# Editing a minibinder against a GntR family regulator

The starting design is a helical minibinder of 88 residues that sits against a GntR family transcriptional regulator from Dietzia psychralcaliphila.

Target sequence: MSLAVDPASAEPPFRQLKGQIVEGVKRGALTPGTRLPAVRKLAEEVGVSTATAAKVYRELEESGVLEGRGRSGTFVSAADLPGSVLARAAEEFAERAAGSGFGAEEAVAAVRNAFGNLG

Starting design: SKEEIKEALEKLLRFADGDDDNLRFDPEMVALAYKAASEDKDFDLSDEEREKVKKLFIESMEGYQKDGAWTPEEQKEFDKYYEKIKKQ

Folding the sequences together gives this model.
Amino acid sequence: MSLAVDPASAEPPFRQLKGQIVEGVKRGALTPGTRLPAVRKLAEEVGVSTATAAKVYRELEESGVLEGRGRSGTFVSAADLPGSVLARAAEEFAERAAGSGFGAEEAVAAVRNAFGNLG
Amino acid sequence: SKEEIKEALEKLLRFADGDDDNLRFDPEMVALAYKAASEDKDFDLSDEEREKVKKLFIESMEGYQKDGAWTPEEQKEFDKYYEKIKKQ
């Protein structure tokens, strides 16, 4: 997988780079355990600032797409695609609800109510 | 805290010197280091180290602007700091 920012795109370089890594993981071009360049090298290769490259990596680590190993490097996480963040949250909730004696219908109702309170 | 600022300075100087090419620095870390390098005599920094930190701060802020990396909230904070930088 070759990462590149398209200067003709209407999408800012930050979002392009972040999106390309996420898409590469989703399509299997970047498999779990794949090593990505260091922040400075990534910035140089794609033509963004080191600060921007650092932000991309930081955000993708926070979402579980990438795993930082300090000076050893940056790696594609064994965790699932970004869409699986919702799946993991749902699994954790279901475990807690089931552990408290609630069924799926009760759990779904609780989630819907929580979203209604946001609304 | 002074411990957090000292740690930030050490990390950013290693990055600036090429000793840690993979540092995940962020604007808050760089801003804290910039303030210490500019205003605080309690940190034992050479003139060269102070200039490295100041340069990194400016490059980072300009880079975020160029690359569209600010959130709306971050953009507002950057505008405040940019006005200060222009006065210097």

All structures and outcomes here are computed predictions, untested by experiment.

The binder's Phe15, in its first helix, and Asp21, in the following loop, meet target Arg40. That loop continues across the target helix bearing Ala51, Ala54 and Arg58. From the binder's third helix, Tyr64 rests against target Ala51 and Lys55, while Asp67 hydrogen-bonds to target Ser49 and Thr52.

## The loop and its neighbouring helices

What happens when the binder receives Arg24→Met and Lys41→Leu?

Prediction: the variant is expected to bind more tightly, and both edits are carried forward. In the loop, Met24 gives up arginine's salt bridge to target Glu61 and hydrogen bond to target Thr74, but lies against both, along with target Tyr57 and Arg58. This patch may suit a flexible nonpolar chain. Position 41 has no lasting target contact, though its edit could contribute.

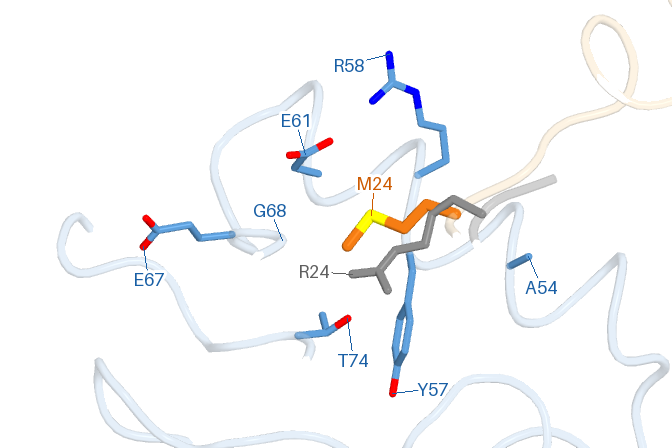
Arg24→Met beside target Tyr57, Arg58, Glu61 and Thr74, with the old side chain gray, the new one orange and target residues blue. Only one of the repeated predictions is pictured each time, with dashes for its possible hydrogen bonds; the text follows the consensus of the predictions, so the two can differ.

How do Arg14→Ile and Phe25→Met compare with the best design so far?

Prediction: a loss in computed binding, so neither is kept. Ile14 removes a positive charge near target Arg71. Met25 forms a backbone hydrogen bond with target Lys55 but loses the ring's contact with target Ala51 and Ala54, whose small side chains may offer a good shelf for an aromatic face.

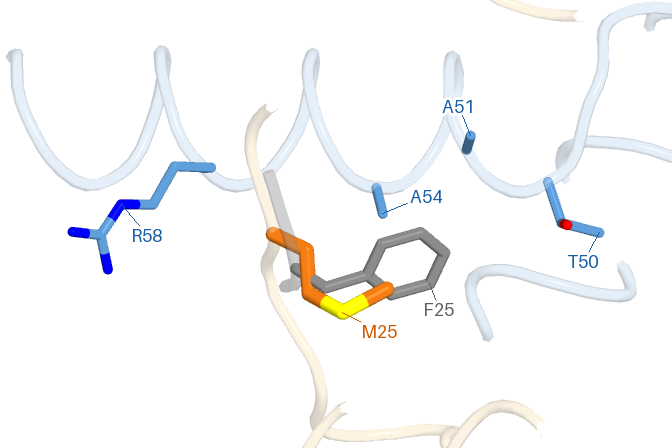
Phe25→Met near target Thr50, Ala51, Ala54 and Arg58.

What about Asp19→Gln in the loop with Gly63→Leu in the third helix?

Prediction: much weaker modelled binding, and the pair is dropped. Asp19 ordinarily forms a salt bridge with target Arg71, and Gly63 grazes target Ser49 and Thr52. Lost charge or crowding could matter, but the variant cannot be placed reliably enough to tell.

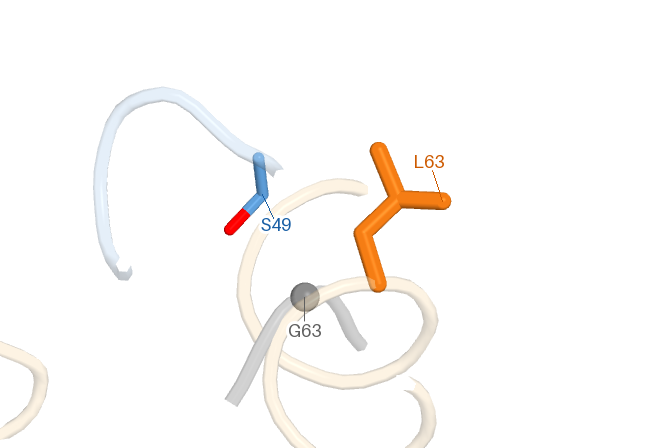
Gly63→Leu beside target Ser49.

How does the binder respond to Phe15→Tyr and Lys66→Tyr?

Prediction: a large loss in computed affinity rules the pair out. Tyr15 gains a hydrogen bond to target Thr50 and stays against target Arg40, but leaves target Val39. Perhaps the hydroxyl draws the ring from a nonpolar seat. Position 66, in the third helix, only skims the target either way.

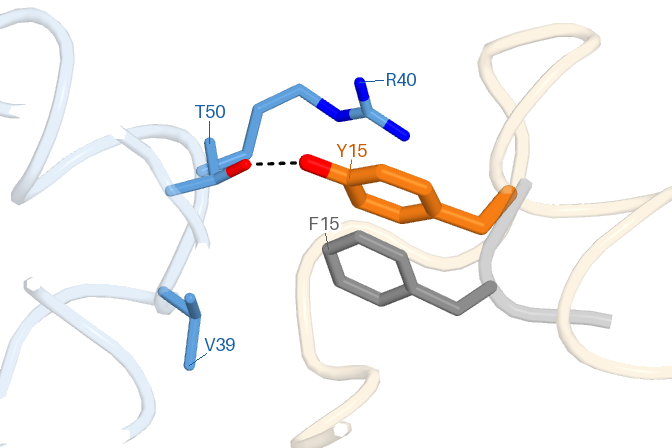
Phe15→Tyr among target Val39, Arg40 and Thr50.

What do two loop methionines, Leu23→Met and Phe25→Met, bring?

Prediction: the variant is expected to bind more weakly and is set aside. Met23 makes fuller contact with target Val39, but Met25 again leaves the target's alanines, and binder Asp21 loses its salt bridge to target Arg40. The repeated result suggests, without isolating it, a role for the ring.

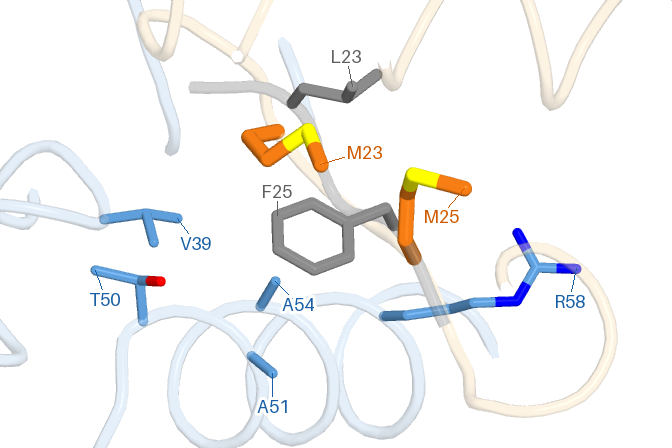
Leu23→Met and Phe25→Met with target Val39, Ala51 and Ala54.

Where do Asp21→Phe and Asp67→Glu lead?

Prediction: to far weaker modelled binding, so both aspartates stay. Glu67 reproduces the contacts of Asp67. Phe21, however, moves against target Gly70 and Arg71, abandoning the salt bridge to target Arg40 and backbone bond to target Val39. That makes position 21 the likelier cause.

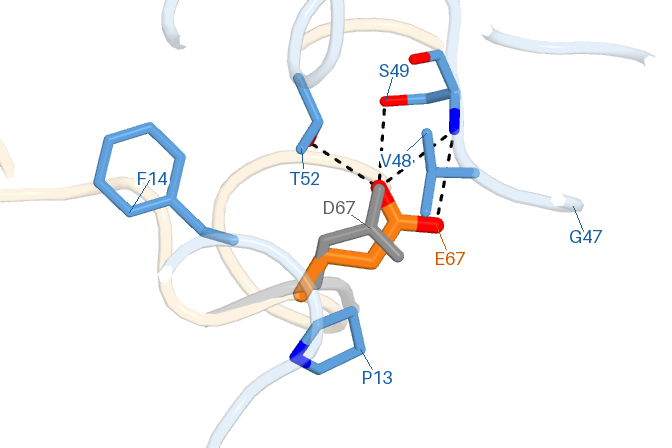
Asp67→Glu beside target Pro13, Phe14, Ser49 and Thr52.

## The helices behind the interface

Do Ala31→Leu in the second helix and Gln75→Lys in the fourth make a difference?

Prediction: yes, a gain in computed binding, and this becomes the best design so far. Neither position holds a contact with the target before or after, so the contacts do not explain it. An effect on the binder's own fold is possible.

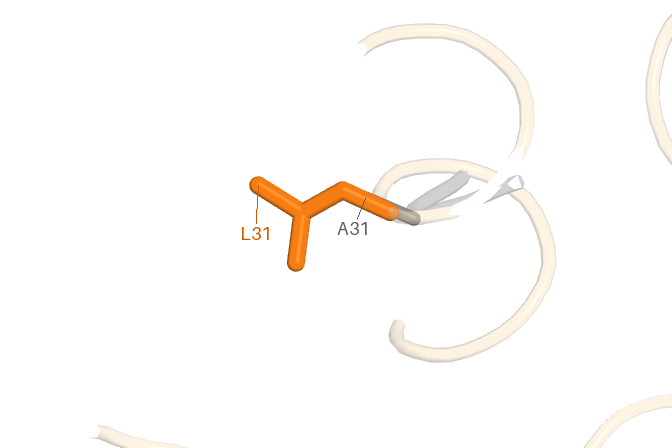
Ala31→Leu, with no target residue near enough to draw.

## Around target Arg40 and Arg58

What follows from Phe15→Trp together with Pro27→Glu?

Prediction: binding is modelled as weaker, and neither edit stays. Trp15 keeps phenylalanine's contacts and adds target Thr50. In the second helix, Glu27 forms a salt bridge with target Lys55, where proline simply rested. Yet binder Asp21 loses a hydrogen bond to target Arg40, and binder Asp26 a salt bridge to target Arg58, suggesting that the loop between the edits is disturbed.

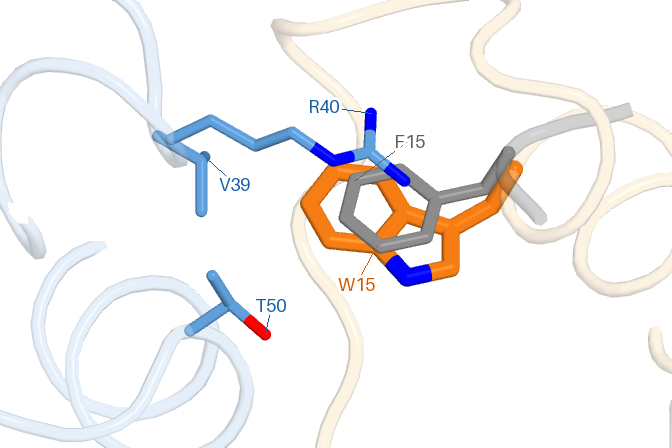
Phe15→Trp against target Val39, Arg40 and Thr50.

And if the first helix takes Arg14→Trp and Phe15→Leu?

Prediction: the variant is expected to bind much more weakly and is discarded. Trp14 finds no stable partner. Leu15 retains the backbone bond to target Arg40 but no longer nestles against it or target Val39, perhaps because it lacks the ring's reach and flat face.

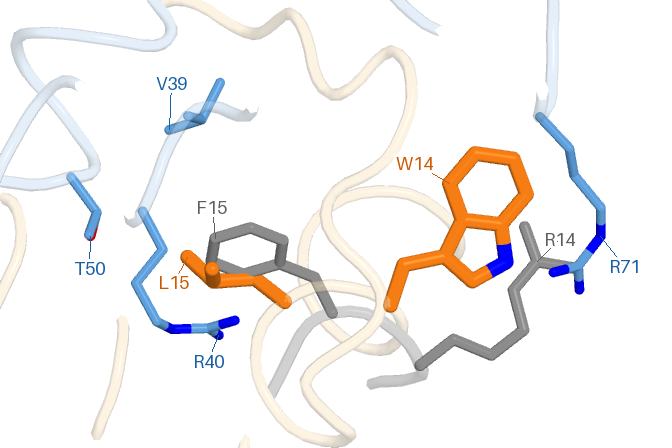
Arg14→Trp and Phe15→Leu near target Val39, Arg40 and Arg71.

How does Met24→Asn fare alongside Tyr64→Phe?

Prediction: computed affinity falls steeply, so the pair is dropped. Asn24 trades methionine's broad contact for a hydrogen bond to target Glu61, while Phe64 keeps target Ala51 and Lys55 and adds Thr52. The lost coverage at position 24 seems the more plausible cause.

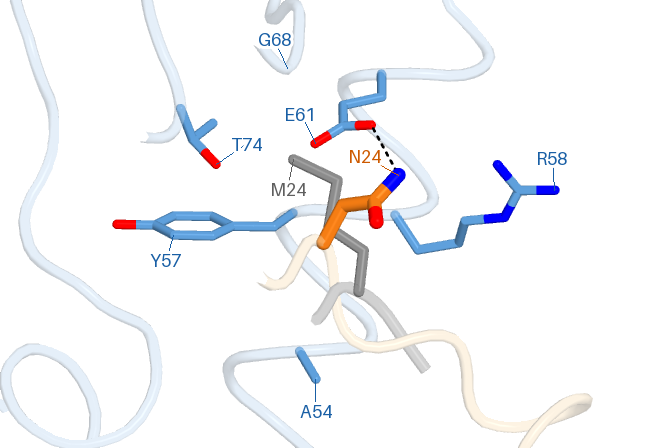
Met24→Asn beside target Tyr57, Arg58, Glu61 and Thr74.

What comes of the adjacent loop edits Gly18→Ser and Asp19→Glu?

Prediction: modelled binding is essentially unchanged, and the best design so far stands. Ser18 gains a hydrogen bond to target Arg40, while position 19 exchanges its salt bridge to target Arg71 for a backbone hydrogen bond. Binder Asp21 loses some contacts, so the changes may cancel.

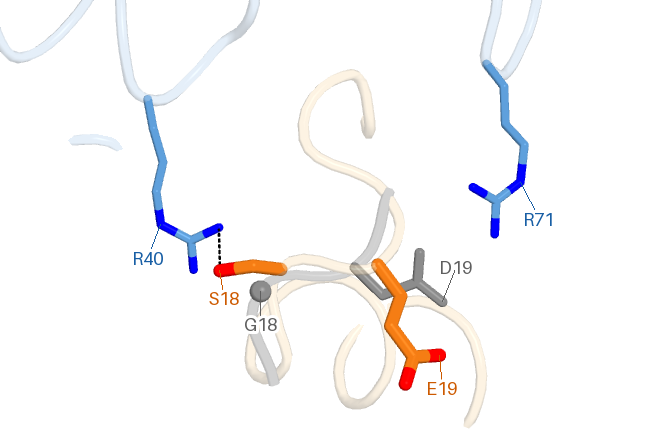
Gly18→Ser and Asp19→Glu with target Arg40 and Arg71.

What do the acidic edits Met24→Asp and Lys66→Glu do?

Prediction: they bring a loss in expected binding and are not kept. Asp24 merely brushes target Arg58, and Glu66 loses lysine's faint contacts. Aspartate is probably too short to cover methionine's patch, and its charge may sit poorly near target Glu61.

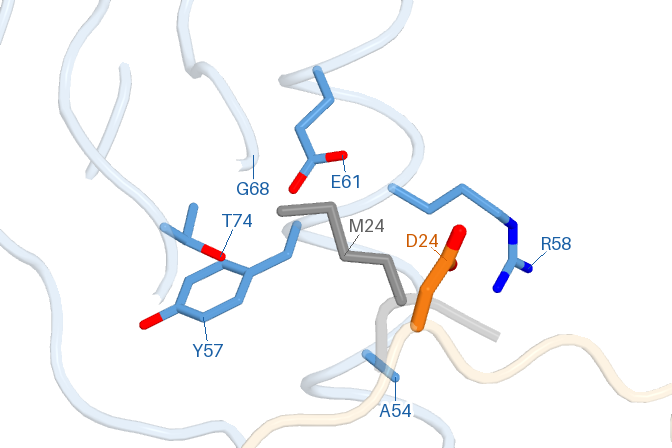
Met24→Asp near target Tyr57, Arg58, Glu61 and Thr74.

What is the effect of Asp21→Glu with Gly63→Trp?

Prediction: far weaker computed binding, and both are rejected. No trustworthy arrangement of the complex emerges, so explanations are tentative. Glutamate keeps the charge but may overshoot aspartate's fit at target Arg40, and tryptophan may crowd target Ser49 and Thr52.

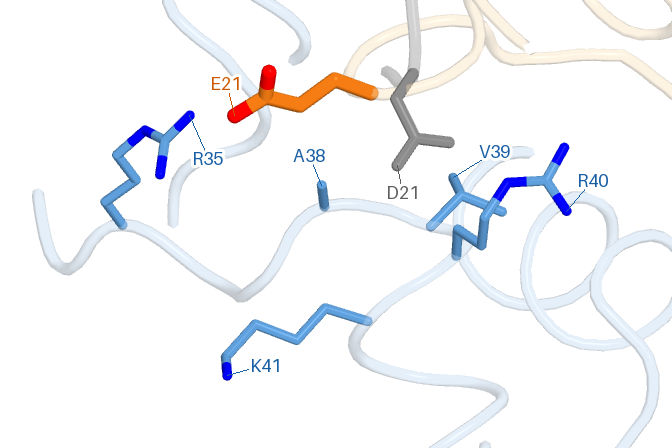
Asp21→Glu beside target Ala38, Val39 and Arg40.

How about Phe15→Val paired with Asp20→Leu?

Prediction: a large loss in modelled affinity leaves the best design so far in place. Val15 keeps none of the ring's contacts with target Val39 and Arg40, and loop residue 20 loses its light touch on target Arg71. As with leucine, a smaller side chain at 15 appears unable to fill the site.

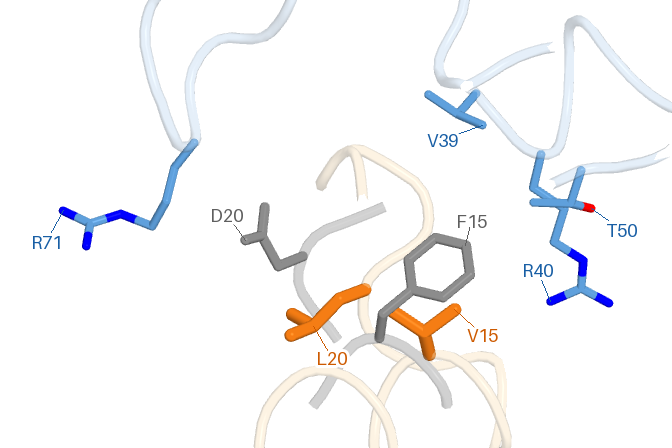
Phe15→Val and Asp20→Leu near target Val39, Arg40 and Arg71.

## The supporting helices and the target's alanine patch

What changes with Glu4→Lys in the first helix and Met61→Tyr in the third?

Prediction: the variant is expected to bind more tightly, and both edits are carried forward. Neither position engages the target steadily, before or after, and binder Asp19 even loses its salt bridge to target Arg71. The contacts leave this gain unexplained.

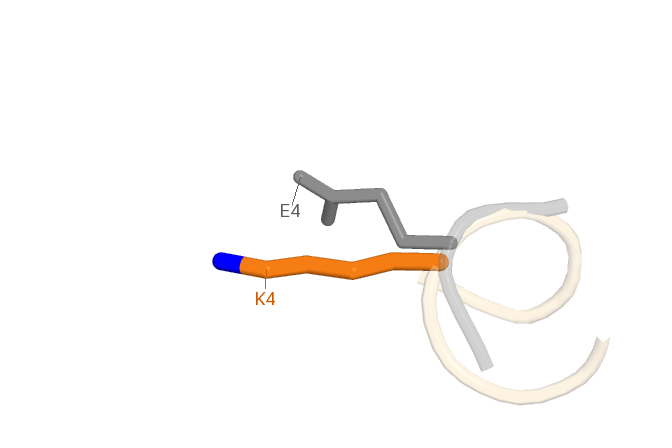
Glu4→Lys, with no target residue close enough to show.

How does that design take Phe25→Leu and Lys66→Gly?

Prediction: computed binding is much weaker, so neither is adopted. Leu25 only grazes target Ala54 and leaves target Ala51, again suggesting that a nonpolar chain cannot replace the ring. Position 66 remains marginal to the interface, though glycine could loosen its helix.

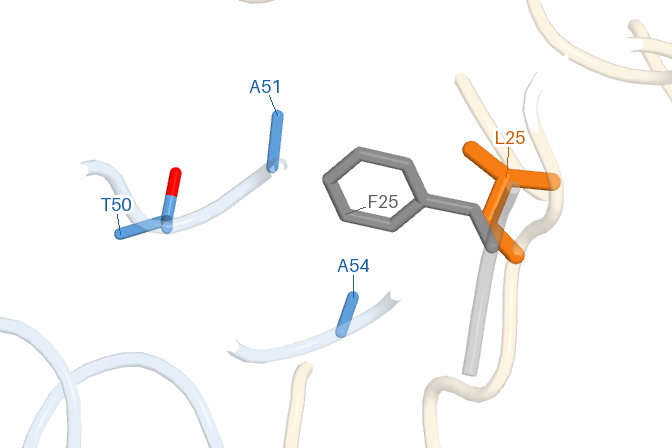
Phe25→Leu beside target Thr50, Ala51 and Ala54.

## The whole interface

The best design overall carries Glu4→Lys, Arg24→Met, Ala31→Leu, Lys41→Leu, Met61→Tyr and Gln75→Lys. It is predicted to bind far more tightly than the start, with a confidently modelled interface.

Final design: SKEKIKEALEKLLRFADGDDDNLMFDPEMVLLAYKAASEDLDFDLSDEEREKVKKLFIESYEGYQKDGAWTPEEKKEFDKYYEKIKKQ

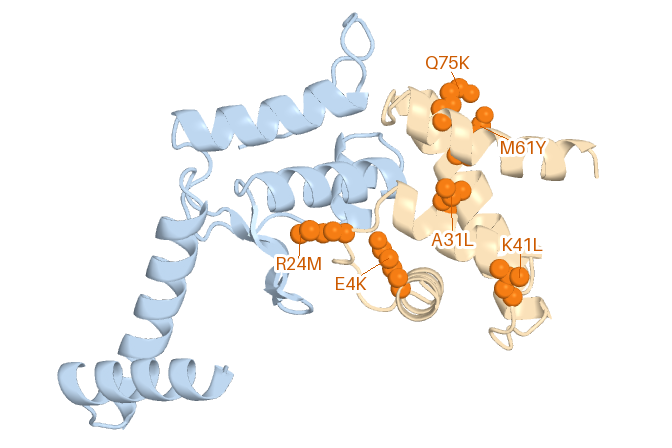
The final complex, with the target pale blue, the binder pale orange and side chains that differ from the start as orange spheres.

What, then, does this target want? Because edits come in pairs, each positional preference is an inference. The predictions favor phenylalanine at binder position 15, against target Val39 and Arg40, and at 25, over target Ala51 and Ala54. They favor a short acid at 21 for target Arg40, and a long nonpolar chain at 24 across target Tyr57, Arg58, Glu61 and Thr74. Binder Asp67 supplies hydrogen bonds to target Ser49 and Thr52, while binder Tyr64 and Glu74 meet target Lys55 with a ring and a negative charge.

The predictions disfavor variants with aliphatic replacements for Phe15 or Phe25, larger rings at 15, short polar residues at 24, longer side chains at 21 or bulk in place of Gly63. They also reward attention to the binder beyond its interface, where most of the retained edits lie.